Mutational analysis of an antibody Fv designed against Pandoraea thioredoxin

The target was thioredoxin from Pandoraea, represented by this sequence: MNNVTAIQNHKHFEACLSEFSTLQVAYFYTPWSKSCQLFAQEFVNVTNKFADSVQFLKIDIERCEDTARAHRICCTPTFVFYVQNQKVAEFSEPNGEALTELIELHKSG

The starting antibody Fv had this sequence: VH: QVQLQQWGAGLLKPSETLSLTCGVYGESIKGYVWSWVRQPPGKRLEWIGEIFSNGITNYHPSLKSRVTISLDMSKNQFSLNLTSVTAADTAVYFCARQEKGLFRRYAPWGQGTLVTVSS VL: DIQMTQSPSFVSASVGDRVTITCRASQGIGKLLAWYQQKPGKAPKLVIYAASTLQSGVPSRFSGSGSGTEFTLTISSLQPEDFATYYCQHNGLLLSFGQGTKLEIK

All structures, and the direction of every change in binding, were computational predictions that no measurement confirmed.

The first mutant carried H:p.Lys30Arg in CDR-H1 and was predicted to diminish binding. (H: and L: mark the antibody's heavy and light chains, target residues have no prefix, and each chain is numbered sequentially.) H:Lys30 had made no consistent contact with the target, and the mutant could not be placed reliably, so the contacts did not explain the loss. The starting design remained the baseline, the best design so far and the parent of the next mutant.

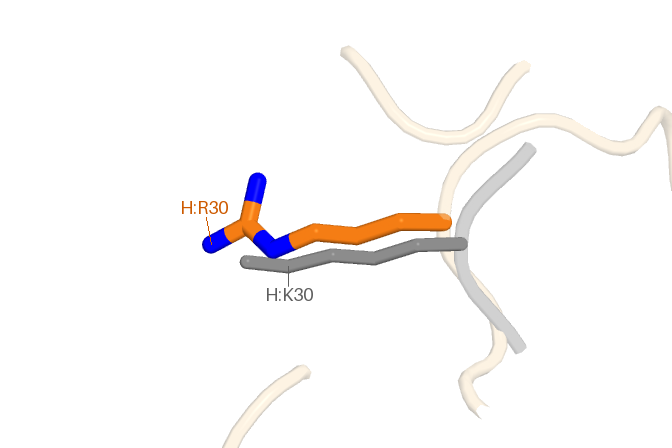
H:p.Lys30Arg, with the old side chain in gray and the new in orange; target residues, blue in other close-ups, are too distant to be drawn. In every panel, a dashed line is a polar contact in that particular model; the text goes by what most predictions agree on, which may be fewer bonds.

Pairing H:p.Lys30Arg with H:p.Trp34Tyr, also in CDR-H1, was predicted to be beneficial. Neither position engaged the target consistently before or after, but H:Phe52 gained a contact with Glu101. Since the arginine alone had fared worse, the tyrosine appeared to make the difference in this background, perhaps by adjusting how the neighboring loops sat. Both mutations entered the baseline.

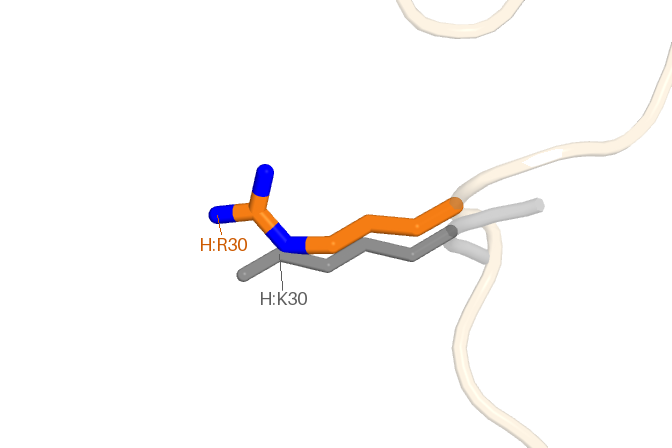
H:p.Lys30Arg in the double mutant, with no target residue near enough to show.

The combination of H:p.Gln98Glu in CDR-H3 and L:p.Leu95Ile in CDR-L3 was predicted to be strongly deleterious. In the baseline, H:Gln98 formed a hydrogen bond with His106, whereas L:Leu95 had no regular partner on the target. No dependable complex emerged for the mutant. Glutamate may have hurt by removing the amide's hydrogen-bond donor and bringing a charge into the interface, although the two mutations were not separated.

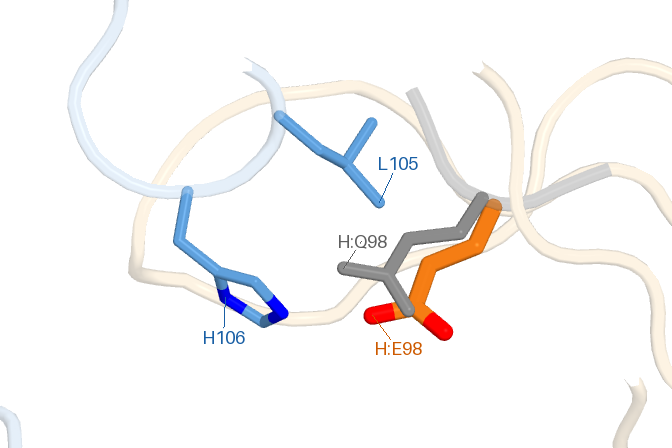
H:p.Gln98Glu overlaid on the baseline pose, with Leu105 and His106.

On its own, H:p.Val33Ala in CDR-H1 was predicted to diminish binding sharply. The valine had rested against Leu105, a hydrophobic residue on a target helix. Alanine has less reach and plausibly left a gap there, but the mutant's binding mode was too uncertain to show this.

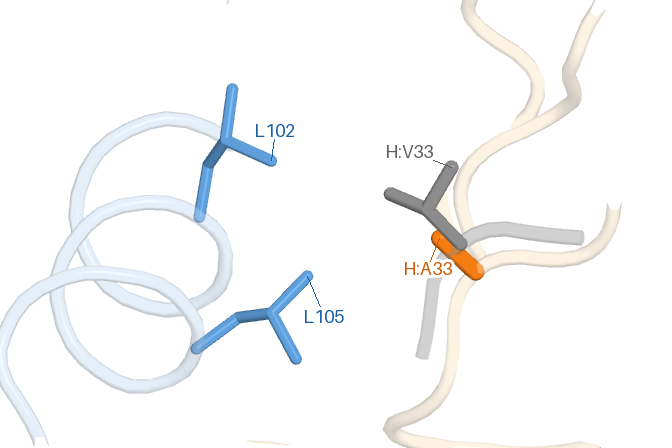
H:p.Val33Ala overlaid on the baseline pose, beside Leu102 and Leu105.

The next mutant combined H:p.Val33Ala with H:p.Asn54Phe, L:p.Lys31Leu and L:p.Leu94Ile, and was predicted to boost binding. In CDR-H2, H:Asn54 had touched Ala98 and formed a hydrogen bond with Glu101. Phenylalanine gave up that bond but lay across Glu97, Ala98 and Glu101, a helical surface where the alanine methyl and the glutamates' methylene groups can support a ring. In CDR-L1, L:Leu31 kept the backbone hydrogen bond to Gln84 and added packing against that residue. H:Ala33 only grazed Leu105, and L:Ile94 in CDR-L3, like the leucine before it, made no lasting contact.

Elsewhere, H:Arg30 came against Glu101, and H:Phe52 and H:Gln98 against Leu105, while H:Asn58 lost its hydrogen bond to the Glu90 backbone and L:Ile29 its contact with Gln86. The new packing around Leu105 may have compensated for the smaller alanine, but no single mutation could be credited. All four were carried into the baseline.

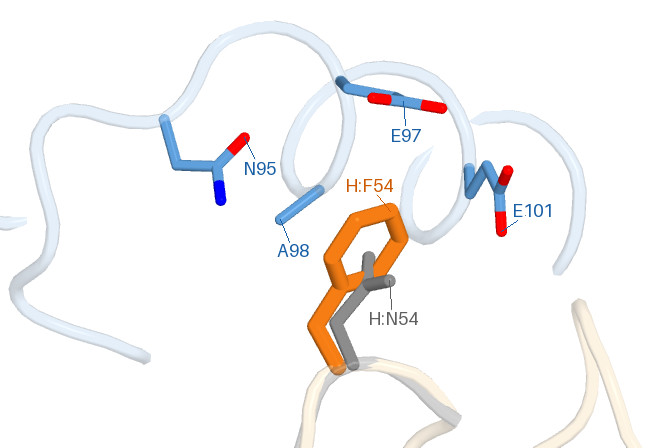
H:p.Asn54Phe with Asn95, Glu97, Ala98 and Glu101.

Together, H:p.Gln98Met and H:p.Lys100Asn in CDR-H3 were predicted to be highly deleterious. Both original residues had leaned on Leu105, and H:Gln98 also formed a hydrogen bond with His106. Methionine cannot reproduce the amide's hydrogen bonding, and asparagine lacks lysine's long aliphatic stem. Either loss could have mattered, and there was no trustworthy model of the complex to distinguish them.

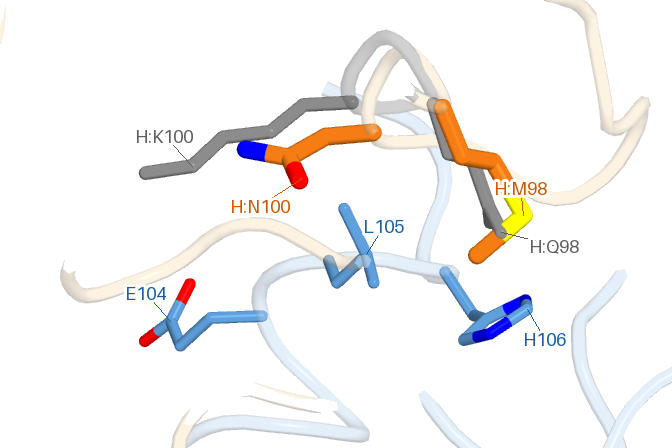
H:p.Lys100Asn and H:p.Gln98Met overlaid on the baseline pose, with Glu104, Leu105 and His106.

For H:p.Lys100Pro alone, binding was predicted to be greatly diminished. The lysine had packed against Leu105, and the adjacent H:Gly101 and H:Leu102 formed main-chain hydrogen bonds with Leu105 and His106, respectively. The mutant had no well-defined placement. Proline restricts the backbone, so it may have distorted this stretch as well as removing the lysine's contact.

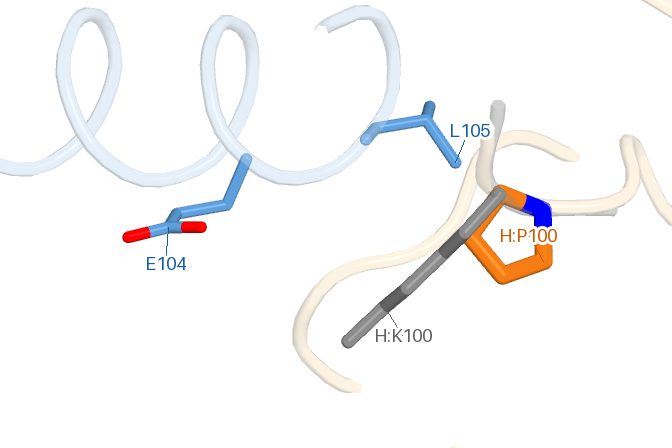
H:p.Lys100Pro overlaid on the baseline pose, near Glu104 and Leu105.

A mutant bearing H:p.Gln98Tyr, H:p.Lys100Phe, H:p.Leu102Tyr and L:p.Leu31Gln was predicted to be severely deleterious. In the baseline, H:Gln98 and H:Lys100 met Leu105, H:Leu102 nestled among Leu23, Val83 and Ser108, and L:Leu31 held Gln84. The aromatic replacements may have overcrowded CDR-H3, but without a credible bound structure or separate mutants the cause remained open.

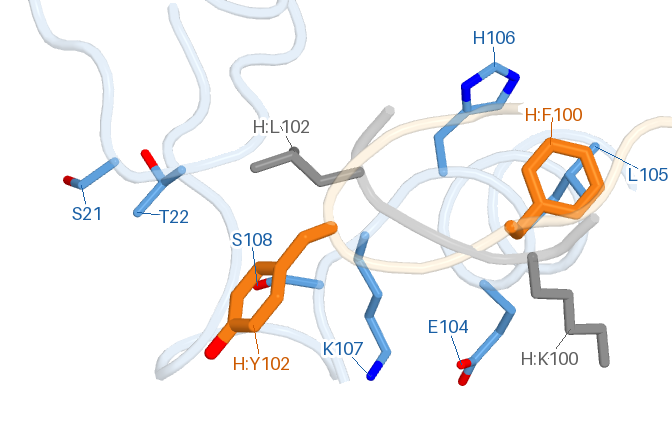
H:p.Leu102Tyr and H:p.Lys100Phe overlaid on the baseline pose, with Ser21, Thr22 and Glu104 through Ser108.

Introducing H:p.Arg104Asp in CDR-H3 with L:p.Leu32Ile in CDR-L1 was predicted to diminish binding greatly. H:Arg104 had lain against Val88 and His106 and donated a hydrogen bond to the Val88 backbone, while L:Leu32 covered Val83, Gln84 and Gln86. The mutant's contacts could not be assigned. Aspartate is short, negative and a poor partner for a backbone carbonyl, and isoleucine branches closer to the main chain than leucine, so either could have spoiled the fit.

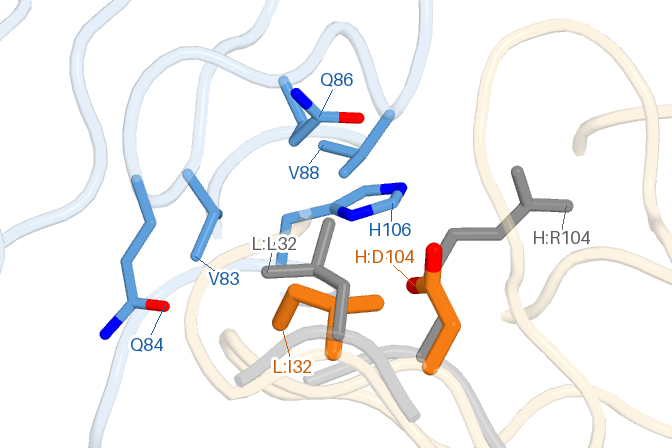
L:p.Leu32Ile and H:p.Arg104Asp overlaid on the baseline pose, with Val83, Gln84, Gln86, Val88 and His106.

The single mutation H:p.Arg30Pro was predicted to be strongly deleterious. Although it had no regular partner when first introduced, H:Arg30 formed salt bridges with Glu97 and Glu101 in this baseline. The mutant gave no reliable complex, probably because proline removed the charge that complemented this acidic patch, and perhaps also because it constrained CDR-H1.

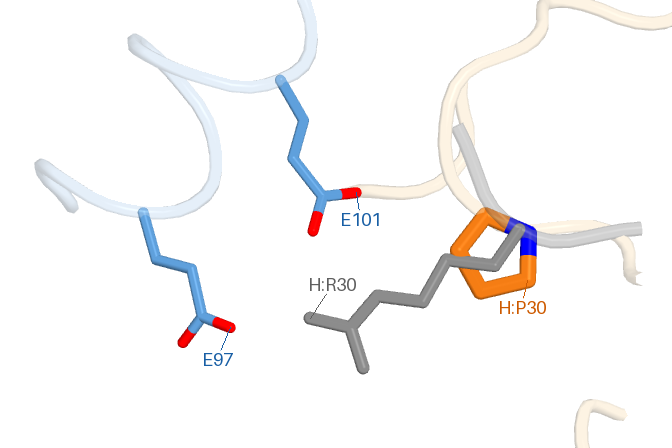
H:p.Arg30Pro overlaid on the baseline pose, with Glu97 and Glu101.

In CDR-L3, L:p.Gly92Glu was predicted to diminish binding severely. The glycine had only brushed Lys87 and Val88, but its neighbor L:Leu93 formed a main-chain hydrogen bond with Lys87. Glutamate might have seemed a good partner for that lysine, yet no convincing binding mode emerged. The position may have lacked room for a side chain or required a backbone conformation that favors glycine.

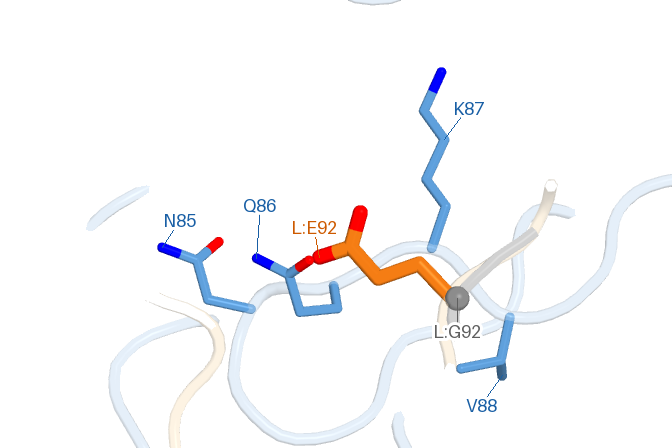
L:p.Gly92Glu overlaid on the baseline pose, alongside Asn85, Gln86, Lys87 and Val88.

When H:p.Arg30Ile was combined with H:p.Phe103Tyr, the effect was predicted to be highly deleterious. Isoleucine could not keep the salt bridges to Glu97 and Glu101, and tyrosine added a hydroxyl to a CDR-H3 ring that had sat against Val83 and Gln84. The result agreed with a role for the charge of H:Arg30, although the mutant's placement was uncertain and the tyrosine may have contributed.

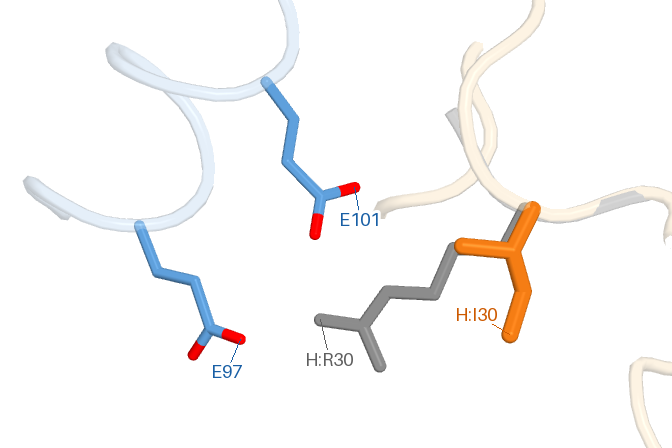
H:p.Arg30Ile overlaid on the baseline pose, near Glu97 and Glu101.

The CDR-H2 mutation H:p.Phe52Ile was predicted to be deleterious. Phenylalanine had spanned Glu101, Leu102 and Leu105, whereas isoleucine reached only Leu102. Hydrophobicity alone therefore seemed insufficient, and the breadth of the ring was probably what allowed it to bridge adjacent turns of the helix.

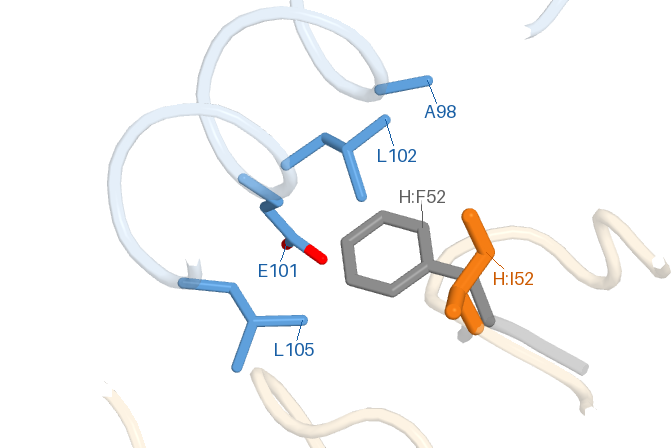
H:p.Phe52Ile with Ala98, Glu101, Leu102 and Leu105.

In CDR-L3, L:p.Asn91Gly was predicted to boost binding. Both the asparagine and the glycine made only glancing contact with Val88, and the differences appeared instead in CDR-H3. H:Leu102 gained a contact with Lys107, while H:Gln98 lost its packing against Leu105, H:Phe103 its contact with Val83, and H:Arg104 its hydrogen bond to the Val88 backbone. These shifts did not readily explain the gain, though glycine may have let the loops settle with less strain. The mutation joined the baseline.

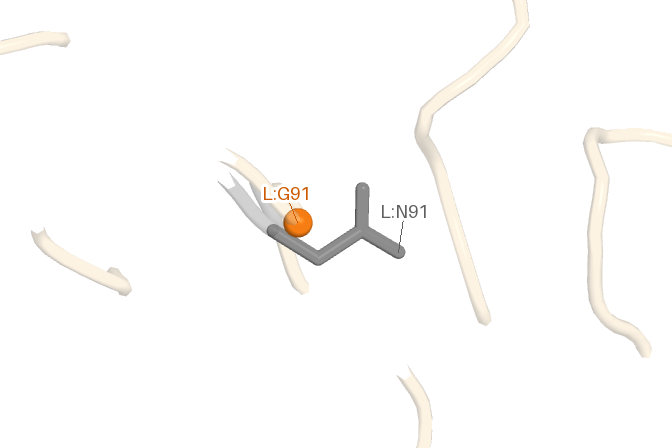
L:p.Asn91Gly, with no target residue close enough to be drawn.

The set H:p.Tyr32Asp, H:p.Phe52Ile, H:p.Ser53Arg and H:p.Phe54Trp was predicted to diminish binding sharply. H:Tyr32 and H:Ser53 had merely skimmed Leu105 and Glu101, respectively, whereas the two phenylalanines covered the helix face from Glu97 to Leu105. The mutant could not be positioned with confidence. The isoleucine had already been unfavorable alone, and the added charges or the bulkier tryptophan may have compounded its effect.

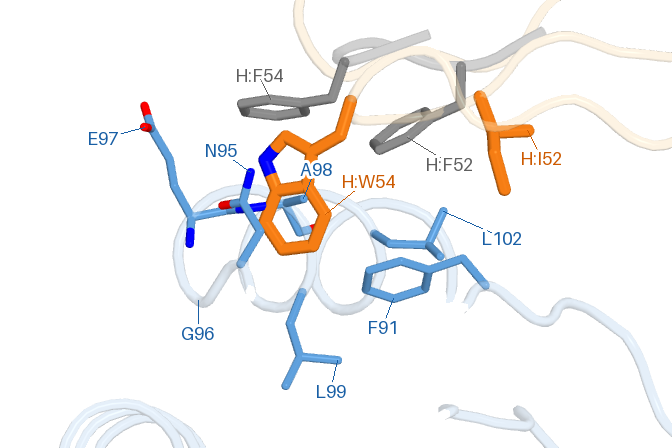
H:p.Phe54Trp and H:p.Phe52Ile overlaid on the baseline pose, with Phe91, Asn95 through Leu99, and Leu102.

The CDR-L1 mutation L:p.Gly30Ile was predicted to be roughly neutral. Where glycine had scarcely reached Gln84, isoleucine packed against both Gln84 and Phe20, and a backbone hydrogen bond to Gln86 passed from L:Gly28 to L:Ile29. The added packing may have been offset by the cost of rearranging the loop. The baseline kept its glycine.

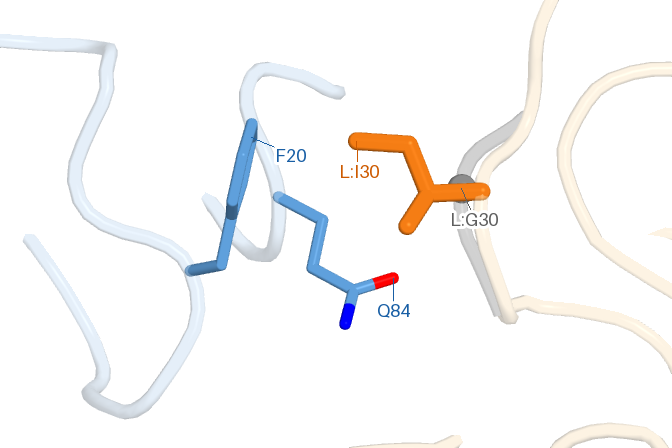
L:p.Gly30Ile with Phe20 and Gln84.

Combining H:p.Phe54Lys with H:p.Gly101Thr was predicted to be strongly deleterious. The lysine formed a salt bridge with Glu97 in place of the ring's packing and still touched Ala98 and Glu101, while the threonine preserved the main-chain hydrogen bond with Leu105. H:Ser53 gained a hydrogen bond to Glu101 and H:Gln98 regained Leu105, but H:Leu102 lost Lys107 and H:Arg104 lost His106. The contacts did not account for so large a decline. An exposed salt bridge may have been a poor exchange for aromatic packing, or threonine may have strained CDR-H3.

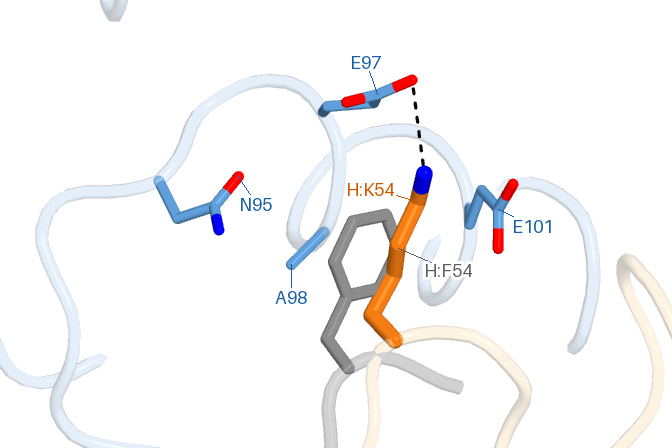
H:p.Phe54Lys with Asn95, Glu97, Ala98 and Glu101.

For H:p.Ile56Phe in CDR-H2, the predicted effect was approximately neutral. Isoleucine had contacted Phe91, and phenylalanine extended this to Glu93 and Ala98, while L:Leu93 lost its contact with Glu90. The gains and the loss may have balanced, and the mutation was not retained.

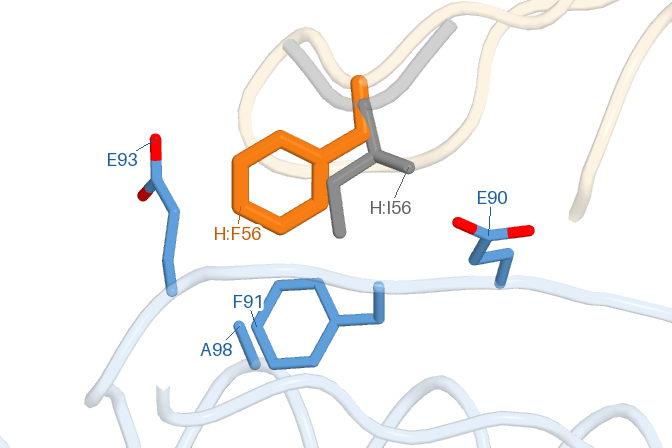
H:p.Ile56Phe with Glu90, Phe91, Glu93 and Ala98.

The best design overall thus carried H:p.Lys30Arg, H:p.Val33Ala, H:p.Trp34Tyr, H:p.Asn54Phe, L:p.Lys31Leu, L:p.Asn91Gly and L:p.Leu94Ile. It was predicted to bind far better than the starting Fv, and its interface was modelled with confidence.

Its sequence was: VH: QVQLQQWGAGLLKPSETLSLTCGVYGESIRGYAYSWVRQPPGKRLEWIGEIFSFGITNYHPSLKSRVTISLDMSKNQFSLNLTSVTAADTAVYFCARQEKGLFRRYAPWGQGTLVTVSS VL: DIQMTQSPSFVSASVGDRVTITCRASQGIGLLLAWYQQKPGKAPKLVIYAASTLQSGVPSRFSGSGSGTEFTLTISSLQPEDFATYYCQHGGLILSFGQGTKLEIK

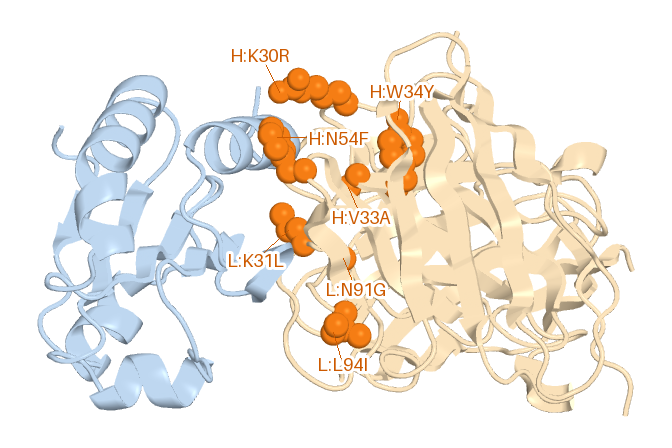
The whole final complex, with the target in pale blue, the binder in pale orange and the side chains that differ from the start as orange spheres.

Taken together, the predictions favored a binder that covered both the helix face from Glu97 to His106 and the largely strand region from Val83 to Phe91. On the helix, they favored a positive side chain, H:Arg30, opposite Glu97 and Glu101, and a broad ring, H:Phe52, over Leu102 and Leu105. H:Phe54 also appeared to suit this surface, although it was never tested alone. At the helix end, the preferred CDR-H3 offered a neutral amide at H:Gln98, a long stem at H:Lys100 and main-chain hydrogen bonds from H:Gly101 and H:Leu102. Toward the strands, packing came from H:Arg104 and the hydrophobic H:Ile56, H:Leu102, H:Phe103, L:Leu31, L:Leu32 and L:Leu93, supported by light-chain backbone hydrogen bonds to Gln84, Gln86 and Lys87. The small L:Gly91 and L:Gly92 were preferred to the alternatives tried.

The predictions disfavored proline in place of H:Arg30 or H:Lys100, isoleucine in place of H:Phe52, glutamate in place of L:Gly92, and shortening H:Val33 without accompanying changes. Every mutant that altered CDR-H3 was predicted to bind far worse, though most carried several mutations. Larger hydrophobic residues in place of L:Gly30 or H:Ile56 were tolerated, but their extra contacts brought no predicted benefit.